The target is a thioredoxin domain-containing protein from Bacteria candidate phyla.

Target sequence: MLLFFYGEECPHCHRMMPLLDRLEAEHSVKFQRLETWHNAENARKLKEYDPGGEKCGGVPFFFNINTQAFVCGEVAYEDLLPLIGDAEEADA

Starting antibody Fv, with VH and VL each numbered sequentially: VH: QVQLQQSDAELVKPGASVKISCKASGYTFKRNYMHWVKQKPEQGLEWIGYIYTADGETKYNEKFKGKATLTADKSSSTAYMQLNSLTSEDSAVYFCKMPSSTYWGQGTTLTVSS VL: DIVMTQSQKFMSTSLGNRVSVTCKASQNIGSYLAWFQQKPGQSPKTLIYSASTRASGVPDRFTGSGSGTDFTLTINNVQSEDLAEYFCQQYYTDSYTFGGGTKLEIK

Structure prediction before any mutation:
Amino acid sequence: MLLFFYGEECPHCHRMMPLLDRLEAEHSVKFQRLETWHNAENARKLKEYDPGGEKCGGVPFFFNINTQAFVCGEVAYEDLLPLIGDAEEADA
Amino acid sequence: QVQLQQSDAELVKPGASVKISCKASGYTFKRNYMHWVKQKPEQGLEWIGYIYTADGETKYNEKFKGKATLTADKSSSTAYMQLNSLTSEDSAVYFCKMPSSTYWGQGTTLTVSS
Amino acid sequence: DIVMTQSQKFMSTSLGNRVSVTCKASQNIGSYLAWFQQKPGQSPKTLIYSASTRASGVPDRFTGSGSGTDFTLTINNVQSEDLAEYFCQQYYTDSYTFGGGTKLEIK
């Protein structure tokens, strides 16, 4: 399962959204997108997968539950590819 | 919840510089945005810029380039705004704000007087 | 830059009434709009984000509506503590802008 944690007012997150849309389309994967700045349940989930902020400390934060691979911050398209290396394909 | 504590009011002479601080909680300061906003009664609210605390990246309103310099110290969870070459037009209340917080900082009043 | 216009600078109403504050963007900003409340002598407080979503602790008599260019903050059943100035703000671009503000007075 692929997760994307973001903030509603986060510029770095917004710039990543088109890249994420492209990744989903080109590789037939789907991310669960979780707003964390105004959603307490999603903020708690962010802390669960990034305890103490040791992986990222905030948003944007990309996480693969199955492989534990992650990407922190604004990155190039190619830097997202390791997230989906062992991920299952999106439901076809 | 996040509490933003700003430094005390300042009275300064024209031409001087001032550095206003805004302290946040450590965990919310690791990878977040600190925005700064100027308020004058006639002009309402003006966005000055932000600093992204993870790497110090800044973005400025064009009006404030050269006037304002934003920095952050992760070890103290404190953001700073320095204002240079002060004139009476810089007299205002300045707020810090994190987008994840409902409440802004309490504001810092700057008075530039000869 | 995106200009945010609040055409009414002052509004006056009575307790219990409904009042609507408008905000117009100079271009389509989707739903990337926030509303703030600033009571006299206080710092601003976020009321609404994403055009229509209430911030935590905000009474449900405050509602936001609209998308694109035309946005409205509606206050139902106005209370005395609603005496404040209300600002809209766009966060569609990295060059944020605020509306000029609307002061609400209660007769």

Every structure and every effect on binding described here comes from computation, not from an experiment.

The first mutant, VL Tyr49 to Asp, is predicted to be a far looser binder than the starting design, our initial reference. This framework tyrosine rests against target Glu8 and His38, and with aspartate the antibody has no reliable placement on the target. Trading a broad ring for a negative charge near Glu8 is a plausible cause.

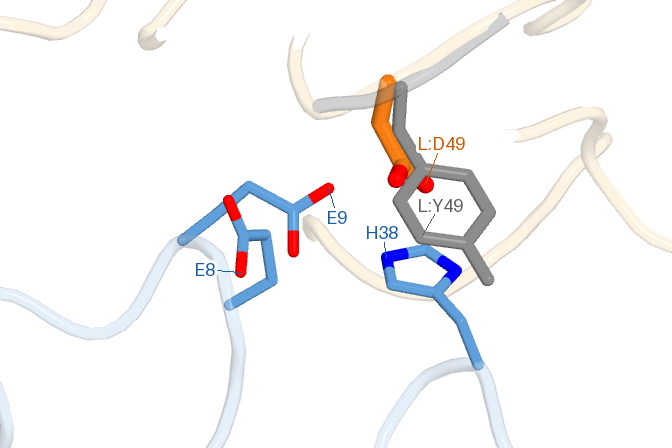
VL Tyr49 to Asp, overlaid on the earlier pose, with the old side chain gray, the new one orange, and target Glu8, Glu9 and His38 blue. In every panel, a dashed line is a polar contact in that particular model; the description keeps to bonds found in a majority of the models.

VL Tyr32 to Lys, in CDR-L1, renders the modelled binder stickier toward the target. The tyrosine lies against target His14, whereas the lysine forms a salt bridge with target Glu8, suggesting that a complementary charge is worth more here than a ring. Elsewhere, VH Lys30 shifts its hydrogen bond from the backbone of target Gly52 to that of Gly53. This mutant becomes the reference.

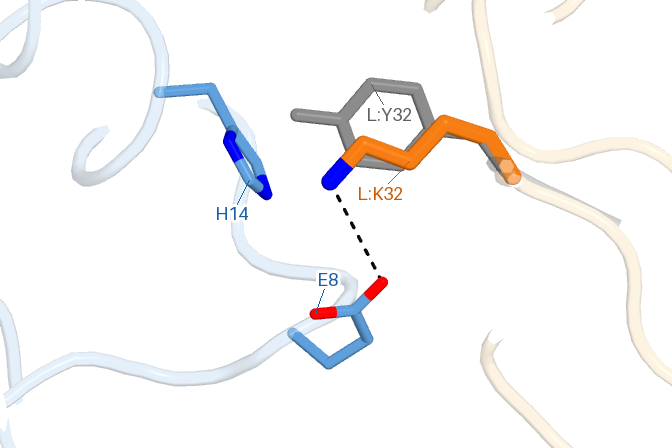
VL Tyr32 to Lys, with target Glu8 and His14.

Next come VL Ser31 to Lys, Ala55 to Ser and Tyr92 to Gly, which together are expected to help binding. Positions 31 in CDR-L1 and 92 in CDR-L3 have no lasting contact before or after, and Ser55 in CDR-L2 only grazes target His38. Farther away, VH Lys30 gains packing against target Cys56 and a hydrogen bond to the Glu54 backbone, while VH Asp55 gains one to target His12. The benefit may be indirect, and no single substitution can claim it. All three carry forward.

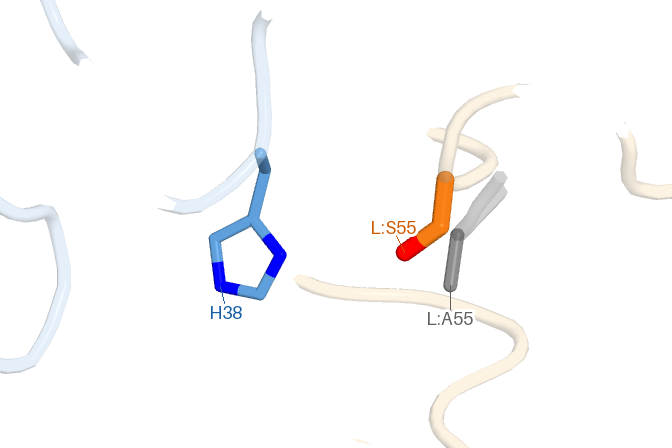
VL Ala55 to Ser, with target His38.

With VH Tyr27 to Arg, VH Tyr52 to Arg and VL Tyr91 to Glu, predicted binding comes out far weaker than for the reference. Tyr27 in CDR-H1 only skims the target, but Tyr52 in CDR-H2 leans on target His12 and hydrogen-bonds to the Val59 backbone. Tyr91 in CDR-L3 lies against target Glu8 and Glu9, hydrogen-bonding to the former, so a glutamate there may be repelled. No dependable pose emerges, and the blame cannot be divided.

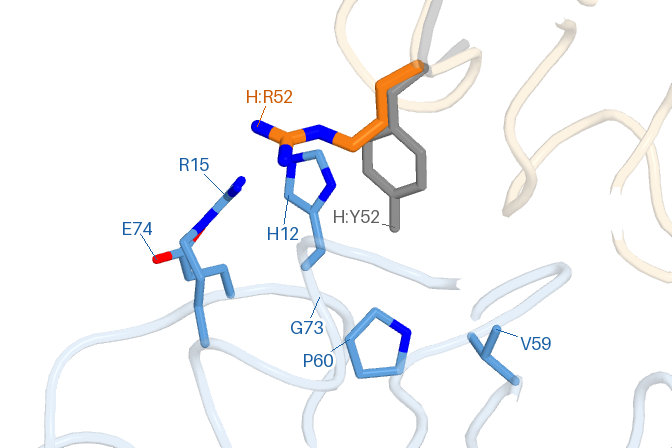
VH Tyr52 to Arg, overlaid on the earlier pose, with target His12, Arg15, Val59 and Glu74.

VL Tyr96 to Arg, in CDR-L3, is predicted to make a much looser binder. Arginine keeps the tyrosine's hydrogen bond to the backbone of target Glu9 but gives up its packing against Pro11. VH Lys30 and Arg31 also stop packing against target Cys56. Aromatic rings sit well on proline, and a flexible, charged chain is probably a poor replacement.

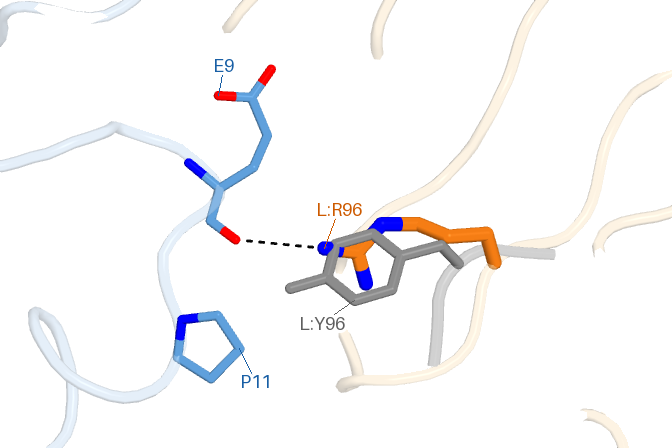
VL Tyr96 to Arg, with target Glu9 and Pro11.

Combining VH Tyr50 to Gln and Glu57 to Gln, both in CDR-H2, with VL Tyr49 to Leu renders the modelled binder far less sticky. Tyr50 rests on target Pro11, while Glu57 lies against target His12 and forms a salt bridge with Arg15. The glutamines merely brush Pro11 and His12. The leucine still meets target His38 and swaps Glu8 for Glu9, so the CDR-H2 losses look the likelier cause, though neither is tested alone.

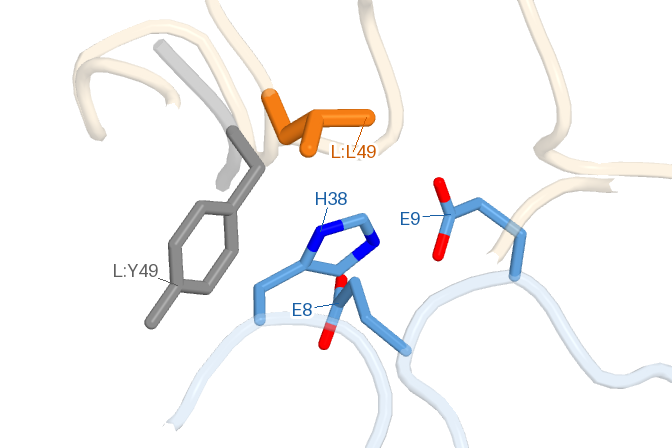
VL Tyr49 to Leu, with target Glu8, Glu9 and His38.

Next, VL Lys32 to His, Tyr49 to Lys and Tyr96 to Ile are together expected to hurt binding badly. In the reference, these positions supply the salt bridge to target Glu8, packing against Glu8, His38 and Pro11, and a hydrogen bond to the Glu9 backbone. The mutant cannot be placed with any certainty, so which losses matter is unclear.

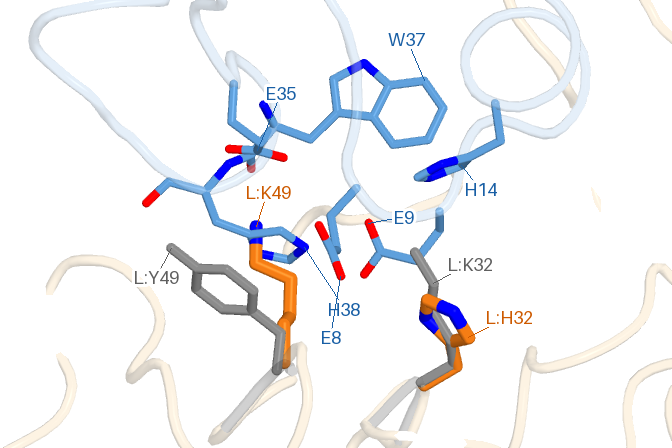
VL Lys32 to His and Tyr49 to Lys, overlaid on the earlier pose, with target Glu8, Glu9, His14 and His38.

With VH Pro99 to Glu, in CDR-H3, computed binding comes out much weaker than for the reference. Proline sits against target Trp37. Glutamate keeps that contact but brings its negative charge close to target Glu9, and repulsion is a likely explanation. New hydrogen bonds from VL Ser55 and Ser56 to target His38 do not compensate.

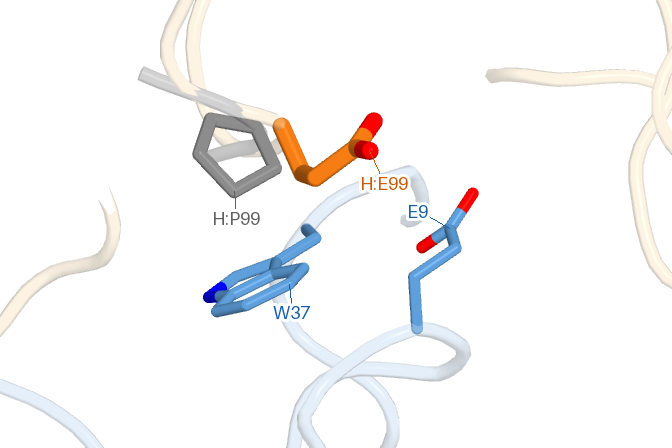
VH Pro99 to Glu, with target Glu9 and Trp37.

VH Tyr33 to Leu, in CDR-H1, is predicted to leave the binder far looser than the reference. The tyrosine nestles among target Cys10, Pro11, His12 and Trp37, and hydrogen-bonds to the backbone and side chain of His12. Leucine reaches only Pro11 and Trp37, and its side chain cannot form hydrogen bonds. Hydrophobic bulk alone appears insufficient here.

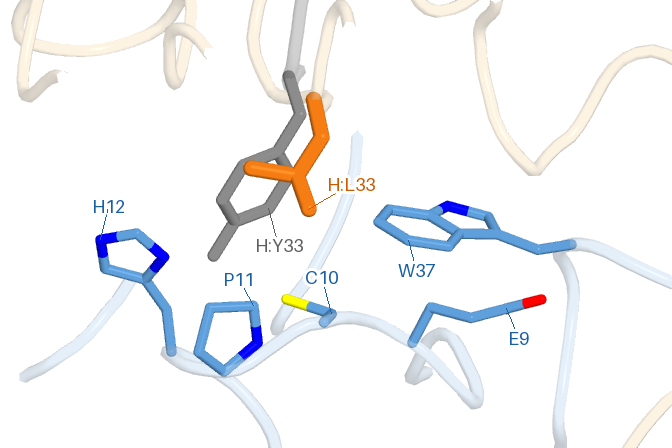
VH Tyr33 to Leu, with target Cys10, Pro11, His12 and Trp37.

Together, VH Lys30 to Pro, VH Tyr33 to Ile and VL Asp94 to Asn render the modelled binder much less sticky. Proline in CDR-H1 loses the lysine's hydrogen bonds to the backbone of target Gly53 and Glu54, and hardly reaches Gly57. Isoleucine retains only target Pro11 and Trp37. Asparagine in CDR-L3 gives up the aspartate's contact with target Pro11 and its salt bridge to Arg15. Any of these could contribute.

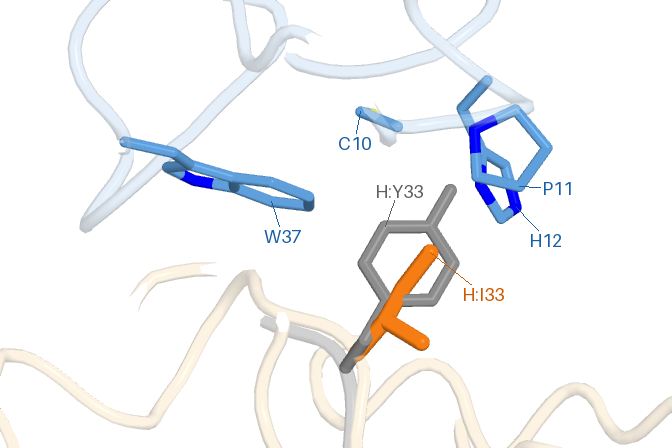
VH Tyr33 to Ile, with target Cys10, Pro11, His12 and Trp37.

On to VH Arg31 to Ser, in CDR-H1, which is expected to hurt binding severely. Arginine stretches along target Cys56, Gly58, Val59 and Cys72. Serine keeps the hydrogen bond to the Cys56 backbone and adds backbone-to-backbone bonds with target Gly57 and Val59, but packs only against Gly58. The long side chain's coverage seems to matter more than the added bonds.

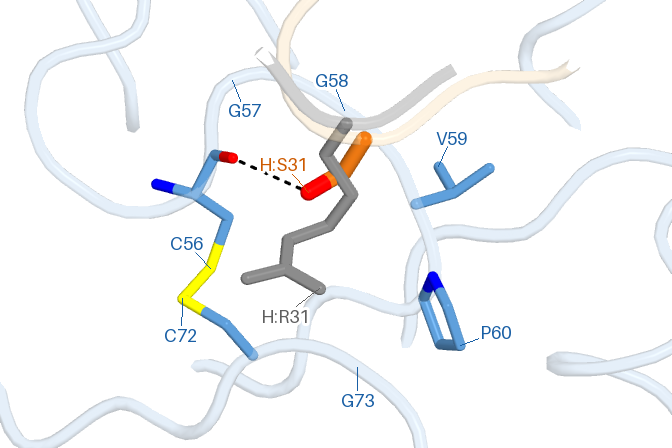
VH Arg31 to Ser, with target Cys56, Gly57, Gly58, Val59 and Cys72.

With VH Tyr33 to Phe, predicted binding comes out far weaker than for the reference. The ring still meets target Cys10, Pro11, His12 and Trp37, but the hydrogen bonds to His12 vanish, and VH Tyr52 loses its bond to the target Val59 backbone. Since only a hydroxyl is removed, this is good evidence that the site needs the tyrosine's polar tip.

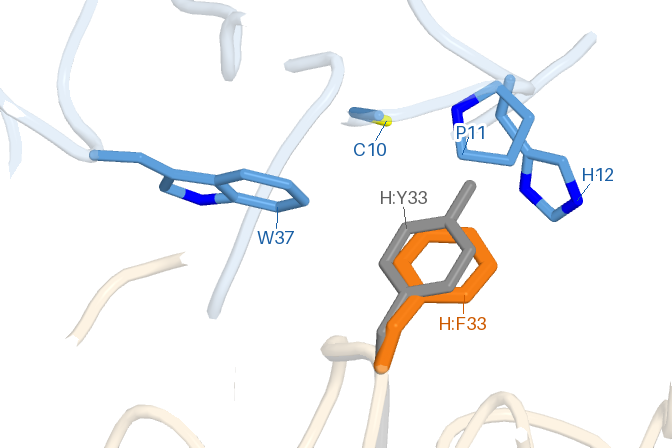
VH Tyr33 to Phe, with target Cys10, Pro11, His12 and Trp37.

VH Tyr27 to Gln is predicted to make the binder neither tighter nor looser. The tyrosine only brushes target Lys47, Gly52, Gly53 and Gly57, and glutamine makes no persistent contact, so there is apparently little to lose. The reference keeps its tyrosine.

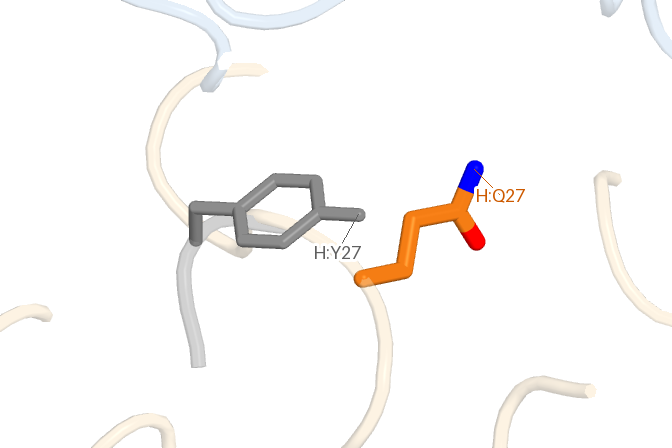
VH Tyr27 to Gln, with the earlier binder overlaid on the new pose and no target residue near enough to draw.

VL Tyr96 to Phe renders the modelled binder stickier toward the target. Phenylalanine keeps the packing against target Pro11 and drops the hydrogen bond to the Glu9 backbone, the reverse of arginine's trade at this position. The ring therefore seems to be the useful part. The contacts do not explain the gain itself, though the hydroxyl may cost more to strip of water than its bond returns. This mutant becomes the reference.

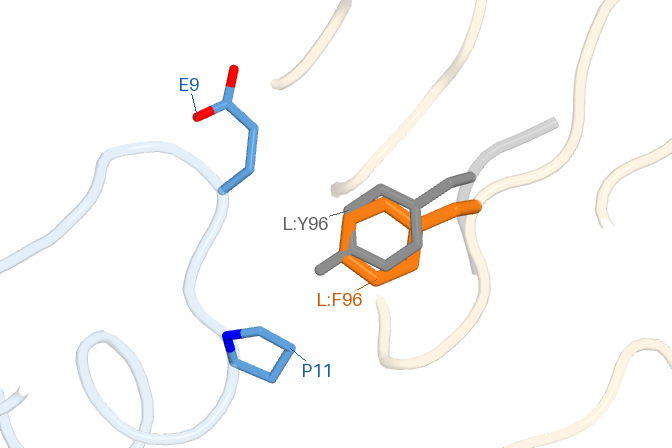
VL Tyr96 to Phe, with target Glu9 and Pro11.

Next come VH Tyr27 to His, VH Tyr33 to Ile and VL Ser50 to Pro, together expected to hurt binding greatly. Position 27 moves its contact from target Gly52 to Lys47, and position 50 in CDR-L2 only grazes target Glu8 either way. Isoleucine again loses target Cys10 and His12, and VH Asp55 also lets go of His12. Given the single substitutions at VH Tyr33, that position is the leading suspect.

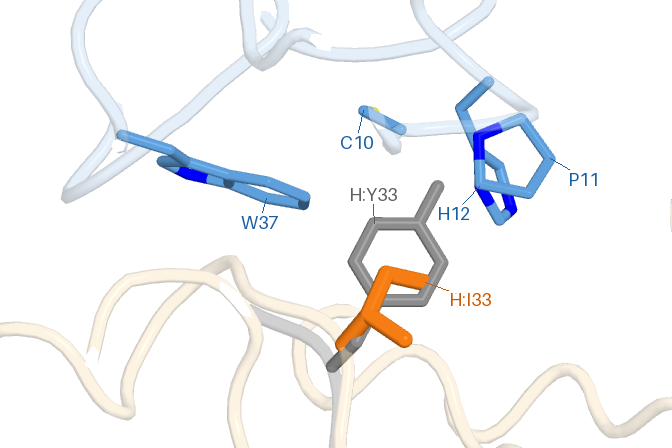
VH Tyr33 to Ile, with target Cys10, Pro11, His12 and Trp37.

The best design carries VL Ser31 to Lys, Tyr32 to Lys, Ala55 to Ser, Tyr92 to Gly and Tyr96 to Phe, with VH unchanged. Its interface is modelled with confidence, and it is predicted to bind far better than the starting design.

Final sequences: VH: QVQLQQSDAELVKPGASVKISCKASGYTFKRNYMHWVKQKPEQGLEWIGYIYTADGETKYNEKFKGKATLTADKSSSTAYMQLNSLTSEDSAVYFCKMPSSTYWGQGTTLTVSS VL: DIVMTQSQKFMSTSLGNRVSVTCKASQNIGKKLAWFQQKPGQSPKTLIYSASTRSSGVPDRFTGSGSGTDFTLTINNVQSEDLAEYFCQQYGTDSFTFGGGTKLEIK

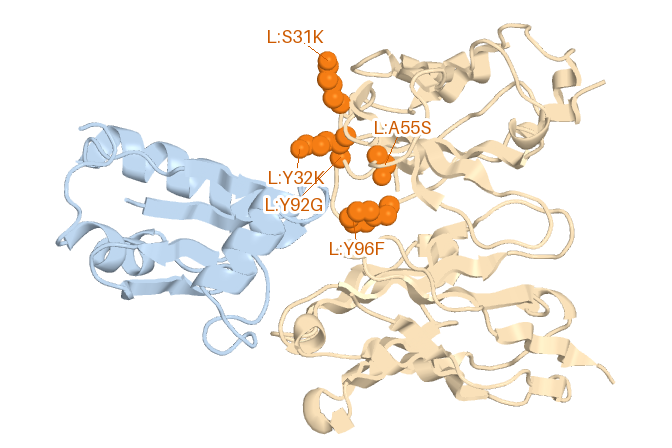
The whole final complex, with the target pale blue, the binder pale orange and the side chains that differ from the start as orange spheres.

Against this target, the predictions favor aromatic rings around its Pro11 and His12. VH position 33 calls for tyrosine, with its hydroxyl bonding to His12, whereas VL position 96 fares best with a plain phenylalanine ring against Pro11. VH Tyr50 and Tyr52 belong to the same cluster, though they are only changed alongside other residues. A long arginine at VH position 31 is favored along target Cys56, Gly58, Val59 and Cys72, and VL Tyr49 is worth keeping against target His38.

The predictions also favor complementary charges: lysine at VL position 32 for target Glu8 and, on less direct evidence, VH Glu57 and VL Asp94 for target Arg15. VH position 27 looks more forgiving. The things to avoid are acidic side chains near target Glu8 and Glu9, removing the hydroxyl of VH Tyr33, and giving up broad packing for a side chain that merely preserves a hydrogen bond.